# Fitting a minibinder to the minor tail protein

The binder covers a patch of the minor tail protein made mostly of loops, with a short stretch of helix and parts of strands. A tryptophan, a methionine and several isoleucines offer nonpolar surface, while charged side chains and exposed backbone offer polar partners.

Target sequence: MENTEETLFLVGDEVEVVWSDSMRIEWIGFRATVMPWPEGEEQYEDGLLQNWLKPAYNRPDGFGMSEFMWPTKNLIKVG

Starting binder, a helical design of 94 residues: MEEEELEEELGEEGEKEMVKELAKSMLEAVKEGKSPEEVREKLRKEGKLNKKYIRLVAREYRKKVREMGETRGPDDSEELKEERIRVLEAIINS

In silico complex, binder last:
Amino acid sequence: MENTEETLFLVGDEVEVVWSDSMRIEWIGFRATVMPWPEGEEQYEDGLLQNWLKPAYNRPDGFGMSEFMWPTKNLIKVG
Amino acid sequence: MEEEELEEELGEEGEKEMVKELAKSMLEAVKEGKSPEEVREKLRKEGKLNKKYIRLVAREYRKKVREMGETRGPDDSEELKEERIRVLEAIINS
């Protein structure tokens, strides 16, 4: 069950990571909230639409509650 | 609800077996040198890209990473690939 790349999320939506393009499997199932993009940041990385996210809990990579981006195609809306 | 897309309700032992089977499919693809997207597509074609069981594999993966003290390499690195192999093998053999 995967998100399509055409799905757009709104600020405040809760989302879940369903895949990692680098196969960082520990991220699958991670919960976050869609945030406004920081000033000067682009919504695309390497031609892929991204969302800017606030973690619901500590990140699996040891960077705590720091915000991050994730490809939109690898997110689903929850709840 | 389509039968091909139905989530099966399995007991605890069936969930463990599906987790191991999914980990085996991932491991096979990684050892063949498949890219992450190729791995995802392989799982999709095999009907193993079930959200419930992918989440369970991810949970077990996190547990093994903590237990084994694995470090993460850069994206697309041989270190990260080797870590994936070791962790997936640990899941399969647990």

Every structure and binding outcome here is a computed prediction, not a laboratory measurement.

At the start, the binder's second helix lies against target Trp19 and Met23, its third helix covers target Ile25 and Ile28, and the following loop reaches target Arg24 and Asp61. Each mutant is built from the current lead, the best design so far, and compared with it. All edits are in the binder.

## Glu37Phe

Suppose someone swaps in Glu37Phe. Is that an upgrade for predicted binding? No, a downgrade.

Binder Glu37, on the second helix, forms a salt bridge with target Lys73. Phenylalanine has no charge to offer the lysine, which may explain the loss, though the mutant cannot be placed reliably on the target. The starting design remains the current lead.

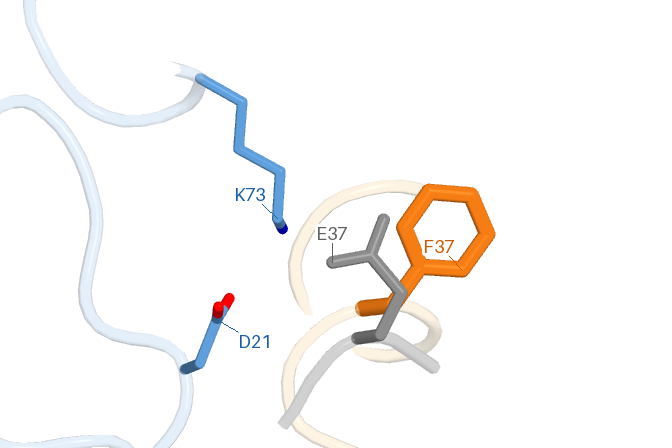
Glu37Phe is shown with target Asp21 and Lys73, with the old side chain in gray, the new one in orange and target residues in blue. The close-ups each come from a single predicted structure, whose polar contacts are dashed; the text counts only contacts that most of the models share.

## Arg44His

Is the Arg44His mutant expected to bind the target worse? Yes, worse.

Further along the second helix, Arg44 pairs with the negative charge of target Glu2. Histidine is shorter and mostly neutral, so it probably cannot keep that salt bridge. Its own contacts are uncertain, and the edit is dropped.

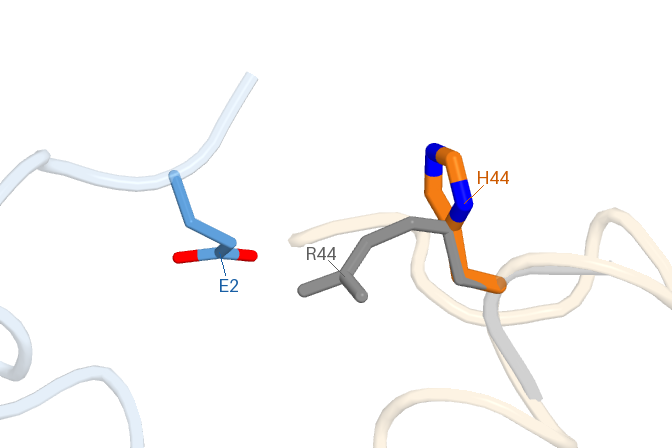
Arg44His is shown beside target Glu2.

## Arg40Thr

Is the Arg40Thr mutant worse at binding than the current lead? Yes, it is predicted to be worse.

Arg40, also on the second helix, rests against target Glu2 and Trp19 and hydrogen-bonds to target Asn74, while sitting near the like charge of target Lys73. Threonine removes that possible repulsion but probably lacks the reach for the useful contacts. No dependable pose emerges, and arginine stays.

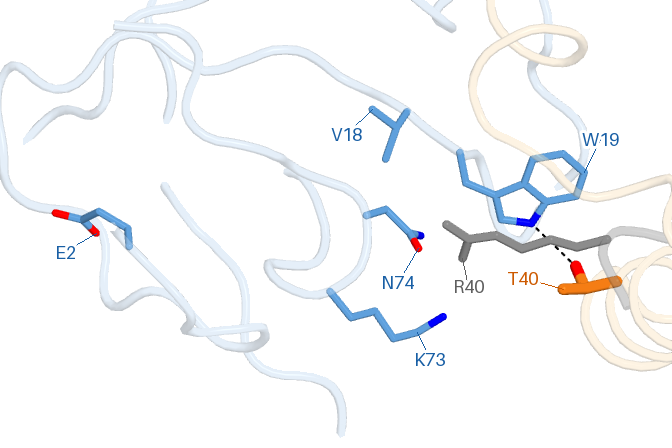
Arg40Thr is shown with target Glu2, Val18, Trp19, Lys73 and Asn74.

## Arg40Tyr + Ala58Gly

If Arg40Tyr + Ala58Gly is made, does predicted binding suffer? Yes, it suffers.

Tyrosine may not reproduce arginine's fit with target Trp19 and Asn74. On the third helix, Ala58 touches target Ile25 and Ile28, and glycine both removes its methyl group and tends to loosen helices. The mutant's placement is uncertain and neither edit is tested alone, so the blame cannot be divided. Both are discarded.

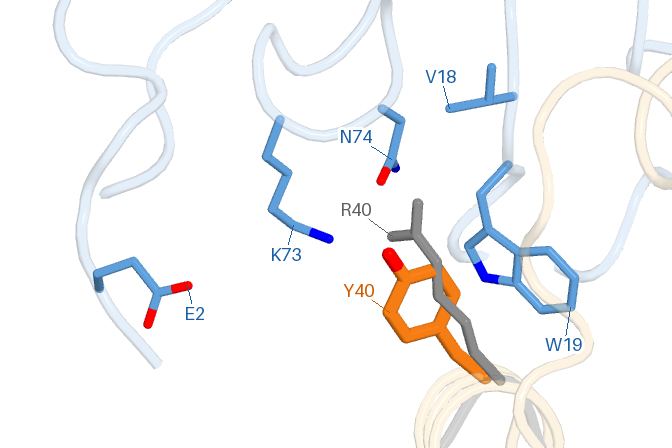
Arg40Tyr is shown among target Glu2, Val18, Trp19, Lys73 and Asn74.

## Arg62Lys + Leu88Ala

Which better describes the Arg62Lys + Leu88Ala mutant: a stronger predicted binder than the current lead, or a weaker one? A much weaker one.

Arg62, on the third helix, hydrogen-bonds to the backbone of target Glu26 and Ile28, a span that lysine's single amino group may struggle to bridge. Leu88, on the fourth helix, only grazes target Ile25, though alanine could also weaken the binder's own packing. With no trustworthy pose, either edit could be responsible, and neither is kept.

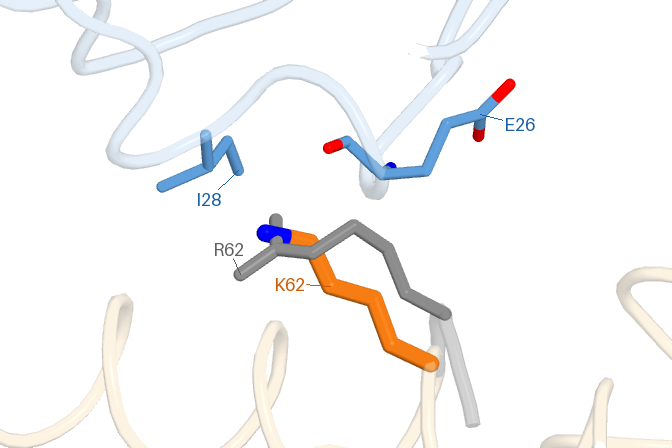
Arg62Lys is shown with target Glu26 and Ile28.

## Arg40Ile

Suppose Arg40Ile goes in. Is that a predicted upgrade? No, a large downgrade.

Isoleucine cannot make arginine's side-chain hydrogen bond to target Asn74, and the mutant finds no convincing position. Threonine and the mutant carrying tyrosine also lose ground, suggesting that this site favors arginine's combination of a long flexible stem and a polar tip. Binder Arg40 stays.

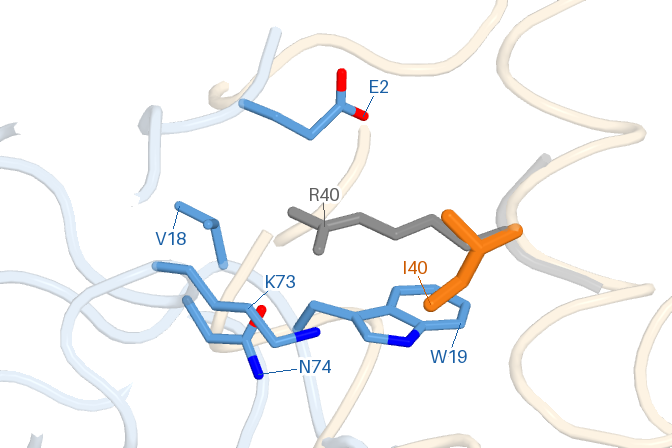
Arg40Ile, laid onto the earlier design's pose, is shown with target Glu2, Val18, Trp19, Lys73 and Asn74.

## Pro36Val

Is the Pro36Val mutant going to bind the target worse? Yes, worse, according to the prediction.

Early in the second helix, Pro36 nestles against target Asp21, Ser22 and Met23. Its compact ring also restrains the backbone, so valine may alter both the fit and the shape of the helix. The new arrangement is unresolved, and proline is retained.

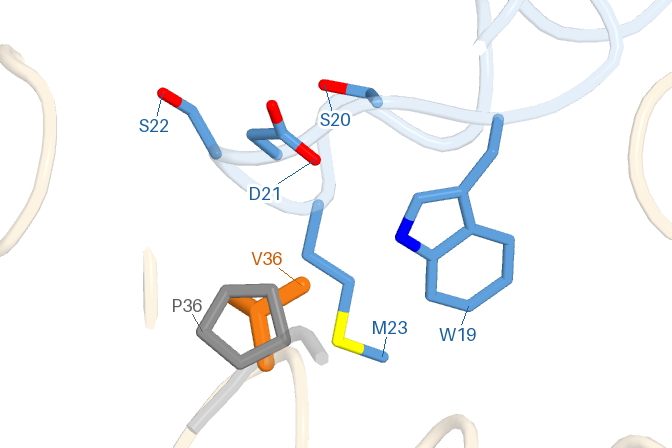
Pro36Val is shown with the target loop from Trp19 to Met23.

## Asp75Glu

Is the Asp75Glu mutant worse at binding than the current lead? Yes, it is computed to be worse.

Asp75, in the loop between the third and fourth helices, hydrogen-bonds to target Ser22 and forms a salt bridge with target Arg24. Glutamate keeps the charge but carries it one carbon further, perhaps out of register with those partners. The pose is too uncertain to confirm this, and the edit is set aside.

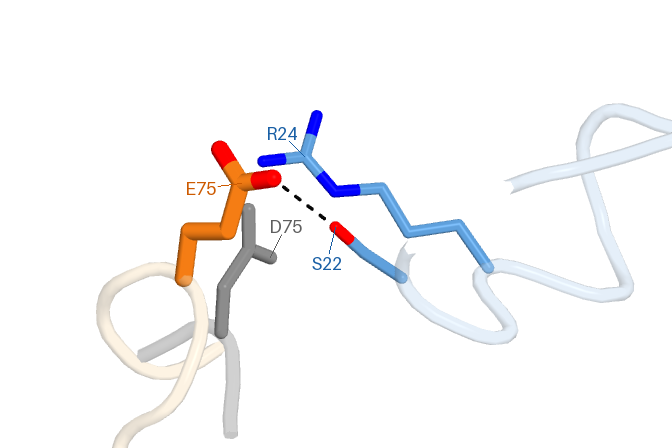
Asp75Glu is shown with target Ser22 and Arg24.

## Asp75Arg

If Asp75Arg is made, does binding suffer? No, it is actually predicted to improve.

The binder shifts, and position 75 leaves target Ser22 and Arg24. Arginine instead hydrogen-bonds to the backbone of target Pro60, lies against target Asp61 and shares a backbone-to-backbone hydrogen bond with it. A positive side chain plausibly suits this acidic neighbor.

Elsewhere, binder Met26 gains contact with target Ile25, and binder Pro74 with target Gly62 and Phe63. Binder Arg55 escapes the like charge of target Arg31, while binder Leu43 and Lys51 lose touch with target Trp19 and Ile76, respectively. The gain may reflect this whole rearrangement. The mutant becomes the current lead.

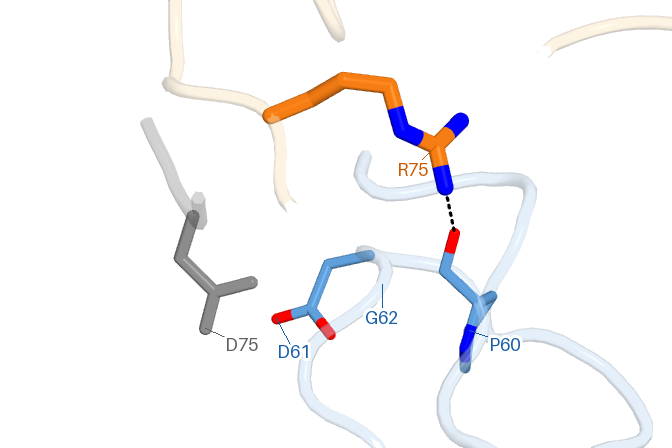
Asp75Arg is shown with target Pro60, Asp61 and Gly62, with the old binder laid onto the new pose.

## Arg72Gln

Which describes the Arg72Gln mutant: a stronger predicted binder than the current lead, or a weaker one? A far weaker one.

In the shifted pose, binder loop residue Arg72 merely brushes target Gly62, yet with glutamine the complex no longer settles into a clear arrangement. So light a contact does not explain the loss, and a role in loop shape or overall charge is only a guess. Arginine stays.

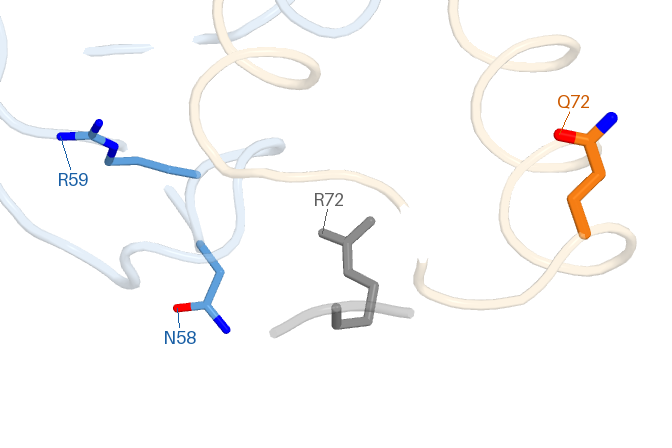
Arg72Gln, laid onto the earlier design's pose, is shown with target Asn58 and Arg59.

## Val39Leu + Arg72Gln

Suppose someone introduces Val39Leu + Arg72Gln. Is that an upgrade for modelled binding? No, a steep downgrade.

Val39, on the second helix, sits against target Met23, and leucine adds bulk there. The mutant has no reliable placement. Arg72Gln alone already causes a large loss, so this pair shows only that leucine does not rescue it. Neither edit is carried forward.

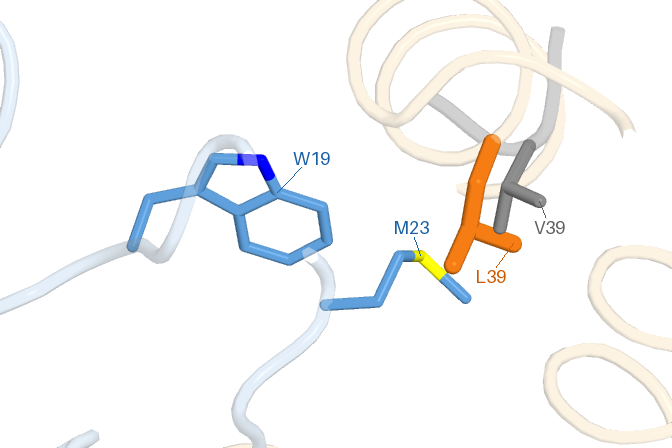
Val39Leu is shown with target Trp19 and Met23.

## Val39Leu

Is the mutant with only Val39Leu expected to bind worse? Yes, far worse.

Leucine is nonpolar like valine, but is longer and branches further from the backbone. The contact with target Met23, or the binder's packing around it, may depend on valine's compact shape. No firm pose is available to check this, and valine stays.

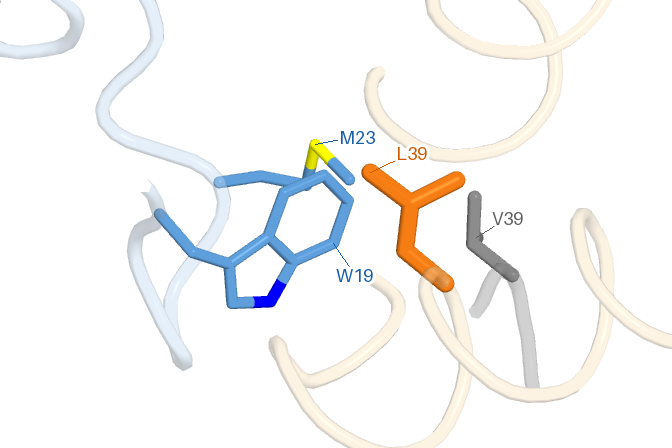
Val39Leu, laid onto the earlier design's pose, is shown beside target Trp19 and Met23.

## Val39Trp + Lys51Val

Is the Val39Trp + Lys51Val mutant worse at binding than the current lead? Yes, it is predicted to be much worse.

Tryptophan brings still more bulk to the position facing target Met23, so crowding would fit the leucine result. However, valine also replaces Lys51, which touches target Met1 from the third helix, and its share is unknown. The mutant's contacts cannot be read with confidence, and both edits are dropped.

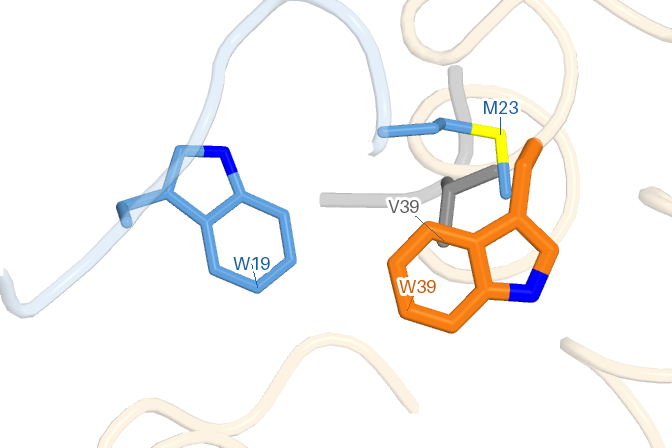
Val39Trp is shown with target Trp19 and Met23.

## Leu43Asn + Arg72Tyr

If Leu43Asn + Arg72Tyr is made, does predicted binding suffer? Yes, severely.

Position 43, on the second helix, has no consistent target contact before or after, and binder Tyr72 skims target Gly62 just as arginine does. Elsewhere, binder Pro36 loses contact with target Ser22, and binder Glu37 is no longer near the like charge of target Asp21. These small differences hardly explain so large a drop. Neither edit is kept.

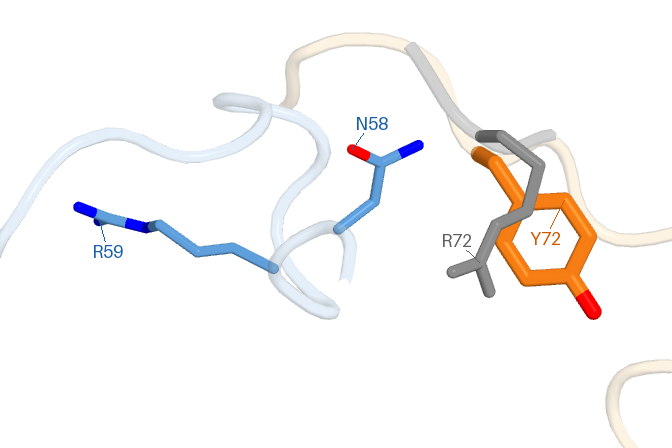
Arg72Tyr is shown with target Asn58 and Arg59.

## Leu80Lys

Which fits the Leu80Lys mutant: a stronger predicted binder than the current lead, or a weaker one? A weaker one.

Leu80, on the fourth helix, leans on target Asp61. Lysine could in principle pair with that aspartate, but makes no lasting target contact. The pose shifts, bringing binder Met26, Val39 and Leu43 against target Trp19. Meanwhile binder Met26 loses target Ile25, and binder Pro74 loses target Gly62 and Phe63. These are the contacts gained with Asp75Arg, which hints that they matter. Leucine stays.

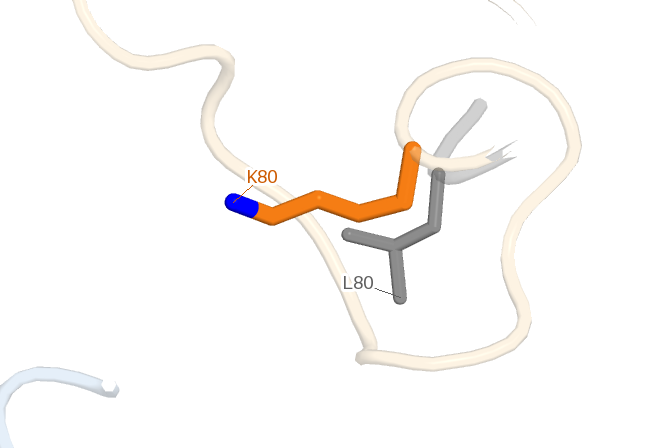
Leu80Lys is shown with the old binder laid onto the new pose and no target residue close enough to draw.

## Lys51Leu + Arg75Lys

Suppose someone swaps in Lys51Leu + Arg75Lys. Is that an upgrade for predicted binding? Yes, a large upgrade.

Where binder Lys51 touches target Met1, leucine settles against target Ile76, a natural nonpolar pairing. In the binder's loop, Lys75 keeps the backbone hydrogen bond with target Asp61 but gives up arginine's packing there and its bond to target Pro60. Binder Ile54 also loses contact with target Ile28. The leucine contact is a plausible source of the gain, but neither edit is isolated. Both enter the current lead.

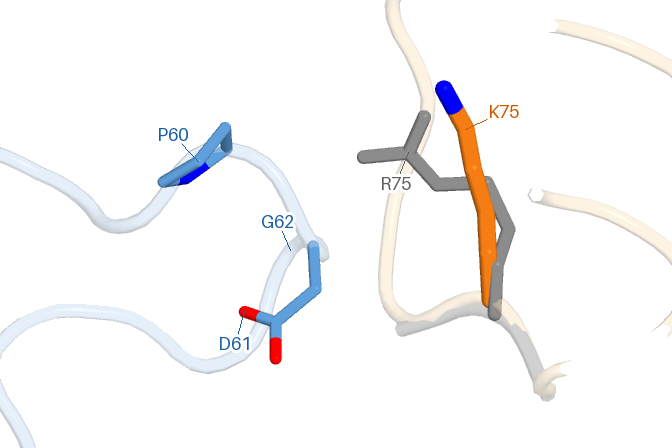
Arg75Lys is shown with target Pro60, Asp61 and Gly62.

## What this target wants from a binder

The best design overall differs from the start by Lys51Leu + Asp75Lys. It is predicted to bind far better, with a confidently modelled interface.

Final sequence: MEEEELEEELGEEGEKEMVKELAKSMLEAVKEGKSPEEVREKLRKEGKLNLKYIRLVAREYRKKVREMGETRGPKDSEELKEERIRVLEAIINS

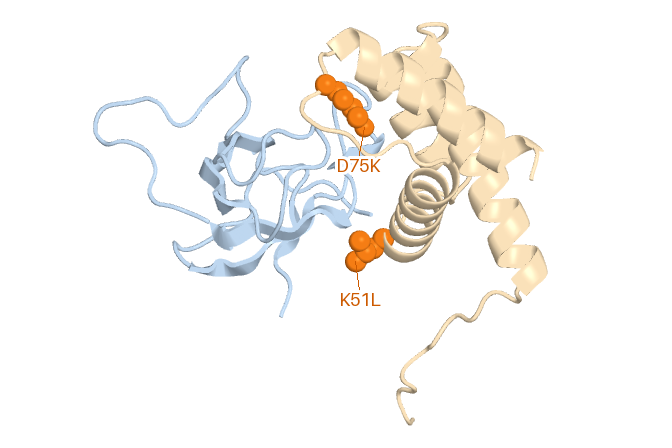
The whole final complex is shown with the target in pale blue, the binder in pale orange and the edited side chains, Leu51 and Lys75, as orange spheres.

The predictions favor close nonpolar cover for the target's nonpolar residues. Binder Met26, Ala29, Val30 and Pro36 gather around target Met23, while binder Val39, Arg40 and Ile54 meet target Trp19. Binder Met26, Tyr61 and Leu88 cover target Ile25, binder Ala58 faces target Ile28, and binder Leu51 reaches target Ile76.

Arginines supply the main polar links: binder Arg40 to target Asn74, binder Arg55 to target Glu16, binder Arg62 to the backbone of target Ile28, and binder Arg84 to target Glu26. At binder position 75, the predictions favor a long, positive residue over an acidic one, with its backbone bonded to target Asp61 and with binder Pro74 and Leu80 resting on the same target loop.

They disfavor enlarging binder Val39, shortening Arg40, putting lysine at position 80, and the replacements tried for Pro36, Glu37, Arg44 and Arg72. The last three of these lie outside the final design's main contacts, so a position that looks idle is not necessarily free to change.